An antibody Fv against a DNA-binding response regulator

An aspartate stood on a helix at the edge of a hydrophobic patch, placing a negative charge beside leucine and phenylalanine side chains. This site belonged to a DNA-binding response regulator from the Terrabacteria group, and the sequence used may be a single domain of it. Nothing was tested at the bench: all structures and effects on binding were computed.

Target sequence: MTATLNGEEIALTTREFSILDRLLSYPKQVFSRAQLMDEFWDSADAGNLRAVDVYITKLRQKLADCMDFDIVTVRGIGYKVVPR

Starting Fv: VH: DVQLQESGPSLVKPSQTLSLTCSVTGDSSAQWYLSWIRKFPGNRLEYMGYVVKVSFTFYNPSLKSRISITRDTSKNQYYLDLNSVTTEDTATYYCANGPGKYWGQGTLVTVSA VL: DIVLTQSPATLSVTPGNSVSLSCRASQSVSNHLHWYQQKSHESPRLLIKFASTLESGIPSRFSGSGSGTDFTLSINSVETEDFGMYFCQQDSNFPYTFGGGTKLEIK

Co-folded model of the target and the binder:
């Protein structure tokens, strides 16, 4: 996937990109781990919702220098993107 | 409501860079990301990429080495640069805001020697 | 890339009659399928978002249905202003892709 941050290319896997793109498309909307799993994992891979948390962690690390938005955890519910 | 308008040259020579501007007016609080889309002769549409505010962009892999999408927040303008064009880049170019709710009117760019 | 196949390529209809336009995706796009209208010399206009949600300001004679891979845009009692091109578009996976379009023309 082809993405840049602050003019520099960053490497995102297809799944990392898909999750980020979905959150960016609906700022401030909370997506549960189940919603993200259902949409971006095959039914054969479903069941371990903690895999979503792993991808969010990877995204936060790759976006550490981002000044335009944050990926926010809504405890017990899911994740959202919030504009700064 | 948001209004978008594309501007730039209507004729570009092969191997040159196609450069377009999208000017945005109206309620900027609804502006989250801006997309560039092009329509080829024969009604084929291609999504080129988008930029989120000023720092984060996604590009169609087919255009990765040739495309740049940027924003100047002081002018509320977005820019498309497409390098090393060929006649196959002849198309009508649109900018669009949000998930495709607002579109510019489009500008035809012809790539010809 | 997800390929969207629209059929028919051209659909001729007498105003007042109803039509259905088809869009088939090469893999599931869930409900992330949107419909646009584009008249001659105009930019695309969003009609239906998320397969079935009517965009604000769009006449109620337009409706959408489907999920996964098979989607339909229906126009009940076509009016003369409805003639033009109709495109489906998916944003389930990047790059986003468009169908090849259906031309709706007067019979």
């Amino acid at each position: 996937m082809t993405a840049t941050l602050n003019g520099e290319e960053i490497a995102l896997t297809t799944r990392e990109f898909s999750i980020l793109d979905r959150l960016l498309s609906y700022p401030k909307q909370v997506f549960s781990r189940a919603q993200l799993m259902d949409e971006f994992w095959d039914s054969a891979d479903a069941g371990n919702l903690r895999a979503v948390d792993v991808y969010i962690t990877k995204l936060r690390q790759k976006l550490a220098d981002c000044m335009d938005f944050d990926i926010v955890t809504v405890r017990g519910i899911g994740y959202k993107v919030v504009p700064r | 409501d948001v209004q978008l308008q594309e501007s730039g040259p209507s004729l570009v020579k092969p191997s040159q860079t196609l450069s377009l501007t999208c000017s945005v007016t109206g309620d900027s609080s609804a502006q989250w990301y801006l997309s560039w889309i092009r329509k080829f002769p024969g009604n084929r549409l291609e999504y080129m990429g988008y930029v989120v505010k000023v720092s984060f962009t996604f590009y169609n892999p087919s255009l990765k080495s040739r495309i740049s999408i940027t924003r100047d927040t002081s002018k509320n303008q977005y820019y498309l640069d497409l390098n090393s064009v060929t006649t196959e880049d002849t198309a009508t170019y649109y900018c669009a805001n949000g998930p495709g709710k607002y579109w510019g009117q489009g500008t035809l760019v012809t790539v010809s020697a | 890339d997800i390929v969207l196949t629209q059929s028919p390529a051209t659909l001729s209809v007498t105003p007042g009659n109803s039509v259905s336009l088809s869009c088939r995706a090469s893999q599931s796009v869930s409900n992330h399928l949107h419909w646009y209208q584009q008249k001659s010399h105009e930019s695309p206009r969003l009609l239906i978002k998320f397969a079935s949600t009517l965009e604000s300001g769009i006449p109620s004679r337009f409706s959408g249905s489907g999920s996964g891979t098979d989607f339909t845009l229906s126009i009940n009692s076509v009016e003369t202003e409805d003639f033009g091109m109709y495109f489906c578009q998916q944003d389930s996976n990047f790059p986003y892709t468009f169908g090849g379009g259906t031309k709706l023309e007067i019979k």

Residues of the binder's heavy and light chains are marked HC and LC, and unmarked residues belong to the target. Numbering is sequential along each chain, not by an antibody scheme. At the outset, the second HC binding loop ran along T2 to N6 and reached into the hydrophobic patch. HC Y50 and LC Y96 met the aspartate, D21, and the first LC loop faced R22 and E39. Each design was built on the current lead, the best sequence up to that point.

1. The first design was HC Y50W/F56H. HC Y50 had hydrogen-bonded to D21, and HC F56 had nestled among L5, I10, L20, L24, L63 and F69. The variant was predicted to bind far less strongly than the starting Fv. No reliable binding mode emerged. Histidine probably suited the oily pocket poorly, and tryptophan lacked the hydroxyl offered to D21, but their effects could not be separated.

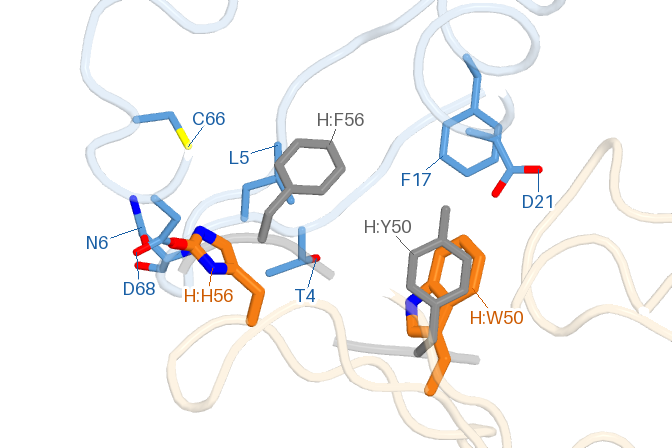
HC F56H and Y50W near L5, F17, D21 and D68, with old side chains gray, new ones orange and target residues blue. Throughout, dashed lines are the polar contacts of just the one model drawn; the description keeps to bonds found in a majority of the models.

2. In HC S55W/F58Y, the serine had hydrogen-bonded to the N6 backbone and to D68, while the phenylalanine had touched A3, L12, F17, L20 and D21. Predicted affinity came out far behind the current lead. The complex could not be modelled with confidence. Both side chains had grown, so crowding was a plausible cause.

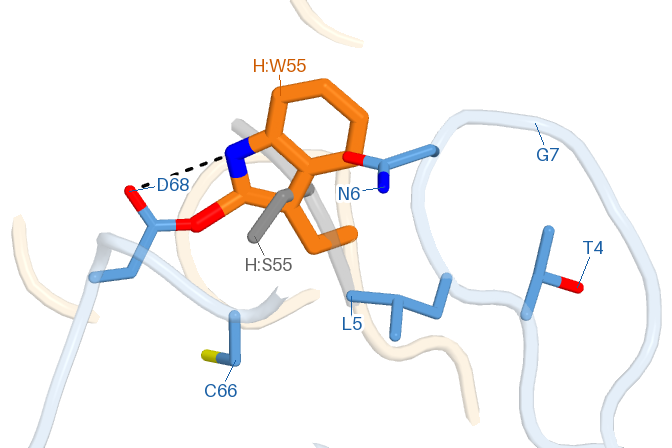
HC S55W near L5, N6, G7 and D68.

3. LC H32S replaced a histidine that had rested against R22 and hydrogen-bonded to both R22 and E39. Predicted binding went up, and this design became the current lead. Serine kept both hydrogen bonds, LC D91 gained a salt bridge to R22, and LC F94 reached M1. Removing the ring probably gave the arginine room to pair with the binder's aspartate.

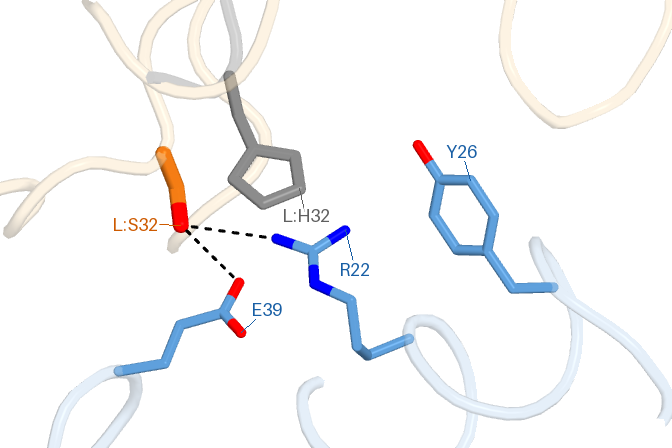
LC H32S near R22, Y26 and E39.

4. HC F58D/Y59F altered two neighbours. HC F58 now lay against M1, T2, A3 and F17, and HC Y59 touched T2 and shared a backbone hydrogen bond with it. The variant was predicted to bind less strongly than the current lead. The aspartate touched only A3 and F17, HC F59 made no lasting contact, and LC F94 left M1. A carboxylate against nonpolar side chains may have been costly.

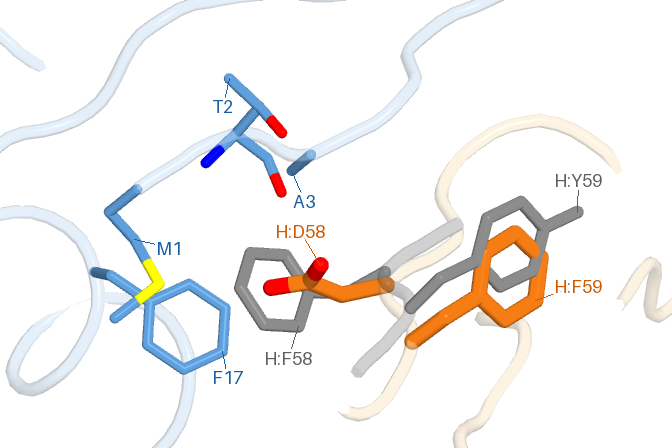
HC F58D and Y59F near M1, T2, A3 and F17.

5. HC W32F exchanged a tryptophan that had covered L24, P27, F69, V81 and P83 and hydrogen-bonded to the L24 backbone. Its computed affinity came out about even, and the current lead stood. Phenylalanine covered the same residues without the hydrogen bond, suggesting that nonpolar contact mattered more here than the indole NH.

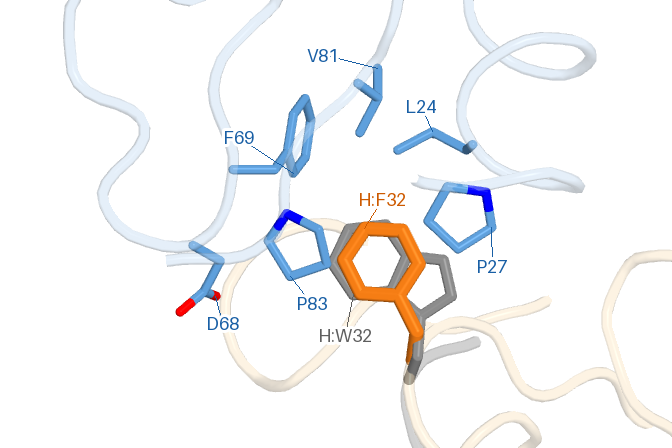
HC W32F near L24, P27, F69, V81 and P83.

6. LC S92N enlarged a serine that had only grazed S18 and F40. Modelled binding stayed about flat, so the mutation was not kept. The asparagine's backbone hydrogen-bonded to S18 and its side chain to the E39 backbone, but LC D91 now sat near the like charge of E39. Repulsion may have offset the new bonds.

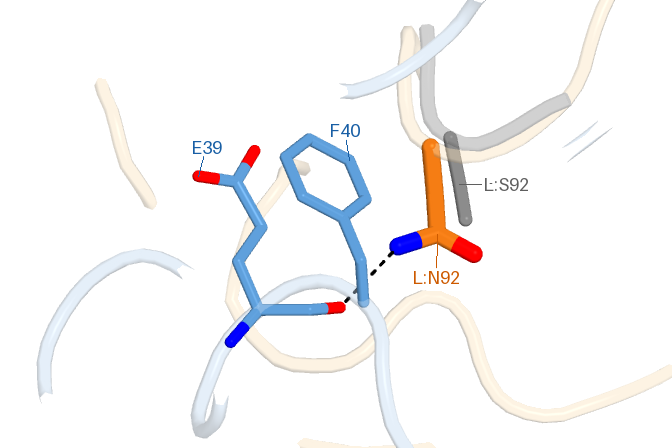
LC S92N near E39 and F40.

7. LC S32D put an acid in place of the serine linking R22 and E39. The variant was predicted to bind far less strongly than the current lead. It gave no dependable pose. Although aspartate might have paired with R22, it would also have faced E39 with LC D91 nearby, probably gathering too much negative charge.

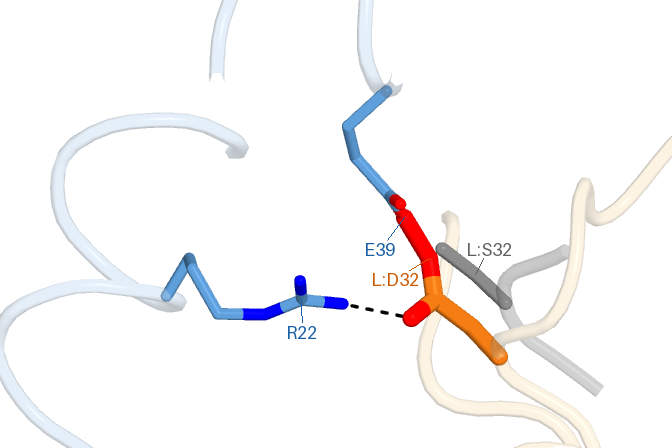
LC S32D near R22 and E39.

8. HC F58L/LC F50N removed two rings, the first lying on M1, T2, A3 and F17 and the second on Y26. Predicted affinity came out behind the current lead. Leucine kept those contacts except T2, and HC F56 gained L12, but the asparagine scarcely reached Y26. Losing the aromatic pairing was a possible cause, though neither mutation was tried alone.

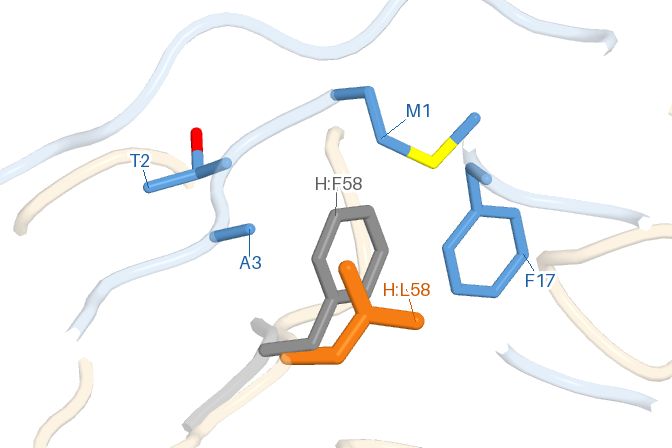
HC F58L near M1, T2, A3 and F17.

9. HC Y50W/Y59F replaced two tyrosines. HC Y50 had touched F17 and D21 and hydrogen-bonded to the latter, while HC Y59 had held T2. Computed binding went down. Tryptophan kept the packing but lost the hydrogen bond, HC F59 drifted from T2, and LC D91 approached E39. Depriving D21 of a donor probably contributed.

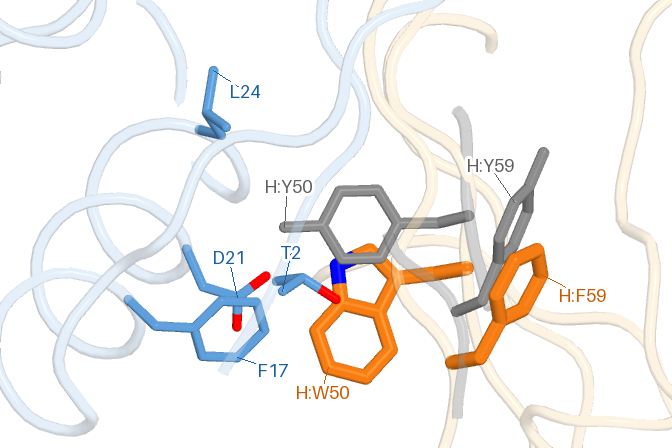
HC Y50W and Y59F near T2, F17, D21 and L24.

10. In HC K53P/LC S30A, the lysine had leaned on D68 and hydrogen-bonded to the R84 backbone, and the serine had touched E39. The variant was predicted to bind less strongly than the current lead. The new residues still touched D68 and E39, respectively, but the R84 bond disappeared, HC V52 left F69, and LC F94 left M1. Proline may have distorted the loop by constraining its backbone.

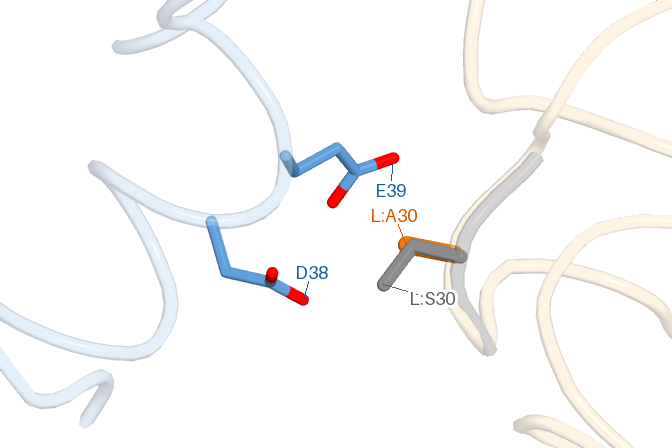
LC S30A near D38 and E39, with the old binder laid onto the new pose.

11. HC Y59F/LC S92L changed the tyrosine holding T2 and the serine skirting S18 and F40. Modelled affinity came out about even, leaving the current lead in place. Leucine settled against E39 and F40, while HC F59 only brushed T2, LC S32 lost its bond to E39, and LC F94 left M1. Gains and losses apparently balanced.

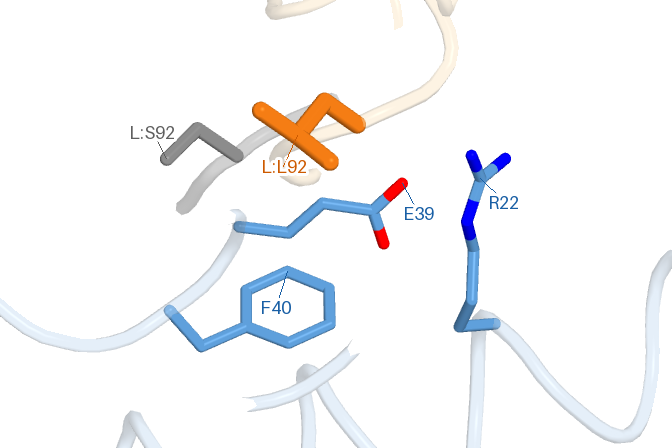
LC S92L near R22, E39 and F40.

12. HC S55K replaced the serine that had paired with the N6 backbone and gripped D68 through both backbone and side chain. Predicted binding went down. Lysine merely touched N6 and formed no salt bridge with D68. The hydrogen bonds vanished, as did the contact of HC V52 with F69. This turn appeared to need a short side chain more than a complementary charge.

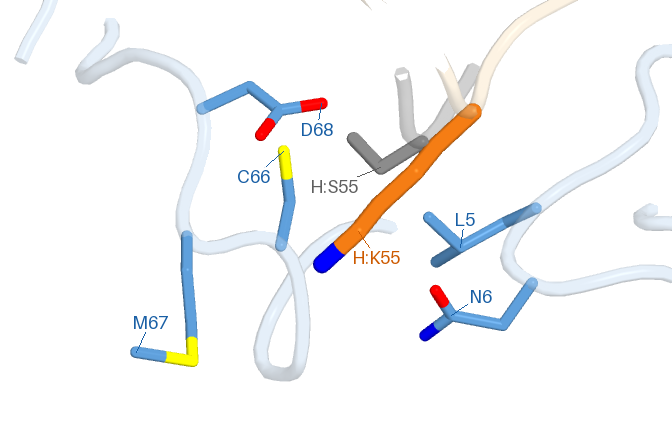
HC S55K near L5, N6, C66 and D68.

13. HC K53L/F58A changed the lysine contacting D68 and R84 and the ring covering M1, T2, A3 and F17. The variant was predicted to bind more strongly and became the current lead. Leucine retained D68, alanine retained only F17, and LC F94 left M1. However, HC F56 gained I10 and L12, and HC W32 gained V82. The loop may have seated more closely in the hydrophobic patch, though neither mutation could be credited alone.

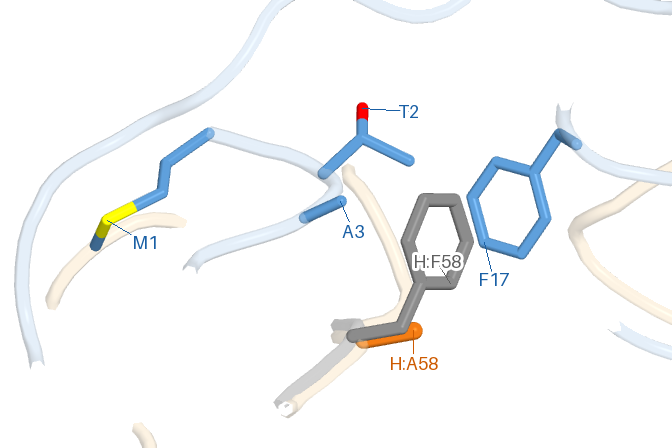
HC F58A near M1, T2, A3 and F17.

14. In HC F56L/LC S92Y, the phenylalanine had filled the pocket formed by A3, I10, L12, L20, L24, L63 and F69, and the serine's backbone had hydrogen-bonded to S18. Predicted affinity came out behind the current lead. Tyrosine kept that bond and added F40, and LC F94 regained M1, but leucine reached only F69 and HC W32 lost V82. An underfilled pocket was the likeliest explanation.

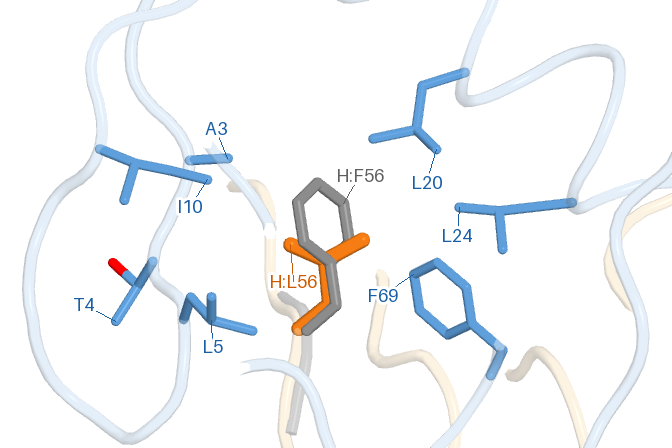
HC F56L near A3, I10, L20, L24 and F69.

15. HC W32F/LC Y96R replaced the tryptophan spanning L24, P27, F69 and V81 to P83, along with a tyrosine hydrogen-bonded to D21. Computed binding went up, making this the current lead. Arginine formed a salt bridge with D21 and a hydrogen bond with S25. Phenylalanine gave up V82 and the bond to the L24 backbone. Since HC W32F alone had been neutral on an earlier lead, the new charge pair probably supplied the gain.

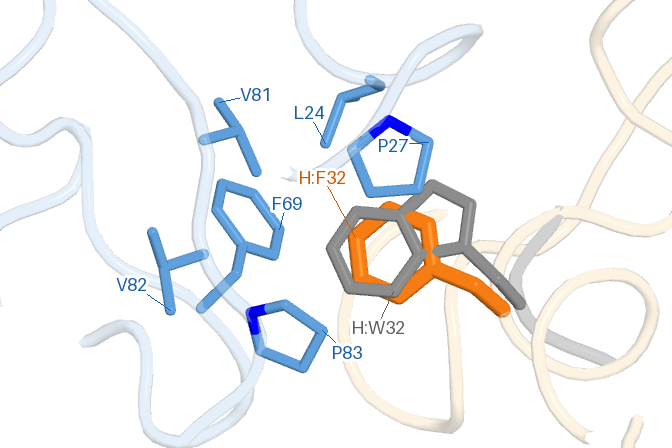
HC W32F near L24, P27, F69, V81, V82 and P83.

16. In HC Y33L/LC N93Q, the tyrosine had hydrogen-bonded to D21 and touched L24 and S25, while the asparagine had hardly reached T14 and S18. The variant was predicted to bind more strongly and took over as the current lead. Leucine contacted only L24, the longer glutamine rested on T14, and HC L53 gained P83. With LC R96 and HC Y50 serving D21, the lost hydroxyl may have been dispensable, but the contacts did not reveal which mutation helped.

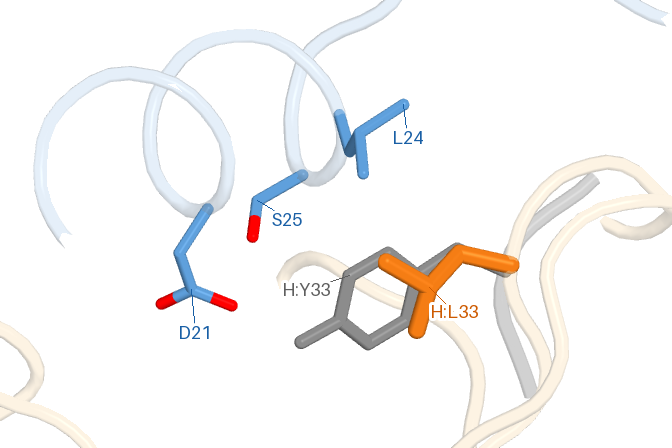
HC Y33L near D21, L24 and S25.

17. HC T57V/Y59F removed two hydroxyls from residues whose backbones paired with T4 and T2, respectively. The threonine's side chain had also hydrogen-bonded to T4. Predicted affinity came out about even, and neither mutation was kept. Both backbone bonds survived, the side-chain bond was lost, and HC F56 picked up L12. This stretch appeared to bind chiefly through its main chain.

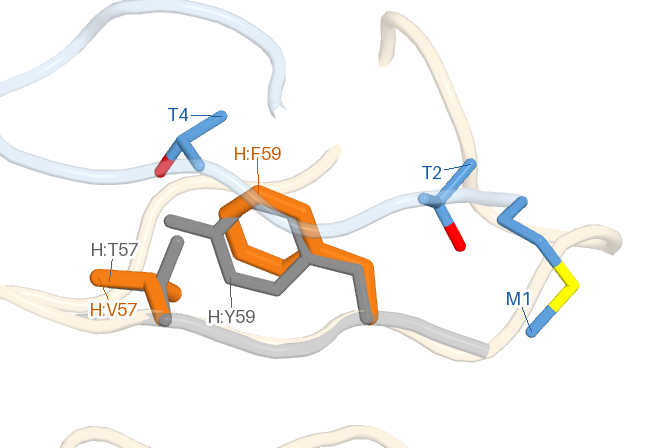
HC T57V and Y59F near M1, T2 and T4.

18. HC Y50N/A58V shortened the tyrosine that touched and hydrogen-bonded to D21 and enlarged the alanine against F17. Modelled binding went down sharply. Asparagine scarcely reached D21, while valine still touched F17. New contacts from HC P99 to S25 and from LC S30 to the D38 backbone hinted at a shifted pose. The shorter reach toward D21 probably hurt, and the branched valine may have added strain.

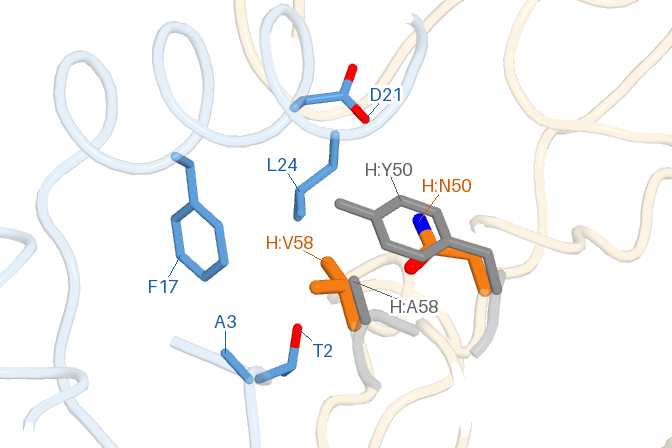
HC A58V and Y50N near T2, A3, F17, D21 and L24.

The best design overall was design 16, which carried HC W32F/Y33L/K53L/F58A and LC H32S/N93Q/Y96R. Its interface was modelled with confidence, and it was predicted to bind far more strongly than the starting Fv.

Final Fv: VH: DVQLQESGPSLVKPSQTLSLTCSVTGDSSAQFLLSWIRKFPGNRLEYMGYVVLVSFTAYNPSLKSRISITRDTSKNQYYLDLNSVTTEDTATYYCANGPGKYWGQGTLVTVSA VL: DIVLTQSPATLSVTPGNSVSLSCRASQSVSNSLHWYQQKSHESPRLLIKFASTLESGIPSRFSGSGSGTDFTLSINSVETEDFGMYFCQQDSQFPRTFGGGTKLEIK

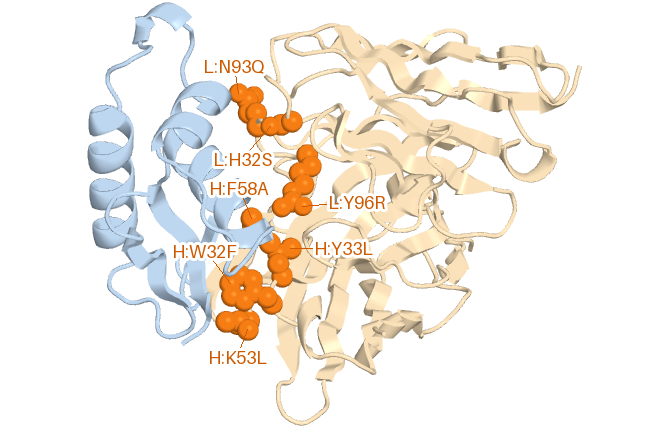
The final complex, with the target pale blue, the binder pale orange and side chains that differ from the start shown as orange spheres.

For this target, the predictions favored two aromatic anchors: phenylalanine at HC 56 in the pocket lined by I10, L20, L24, L63 and F69, and either phenylalanine or tryptophan at HC 32 over L24, P27, V81 and P83. They favored backbone pairing from HC 55, 57 and 59 to N6, T4 and T2, with serine at HC 55 also holding D68. D21 was best served by tyrosine at HC 50 and arginine at LC 96. R22 and E39 suited a small, neutral serine at LC 32, with LC D91 pairing with the arginine. Alanine at HC 58, leucines at HC 33 and 53, and glutamine at LC 93 were favored only as members of paired mutations, while LC 92 tolerated asparagine and leucine.

The predictions argued against an acid at LC 32 and a long side chain at HC 55. Less directly, because the mutations came in pairs, they disfavored a smaller or polar residue at HC 56, loss of the HC 50 tyrosine or the LC 50 ring, proline at HC 53, and an acid at HC 58.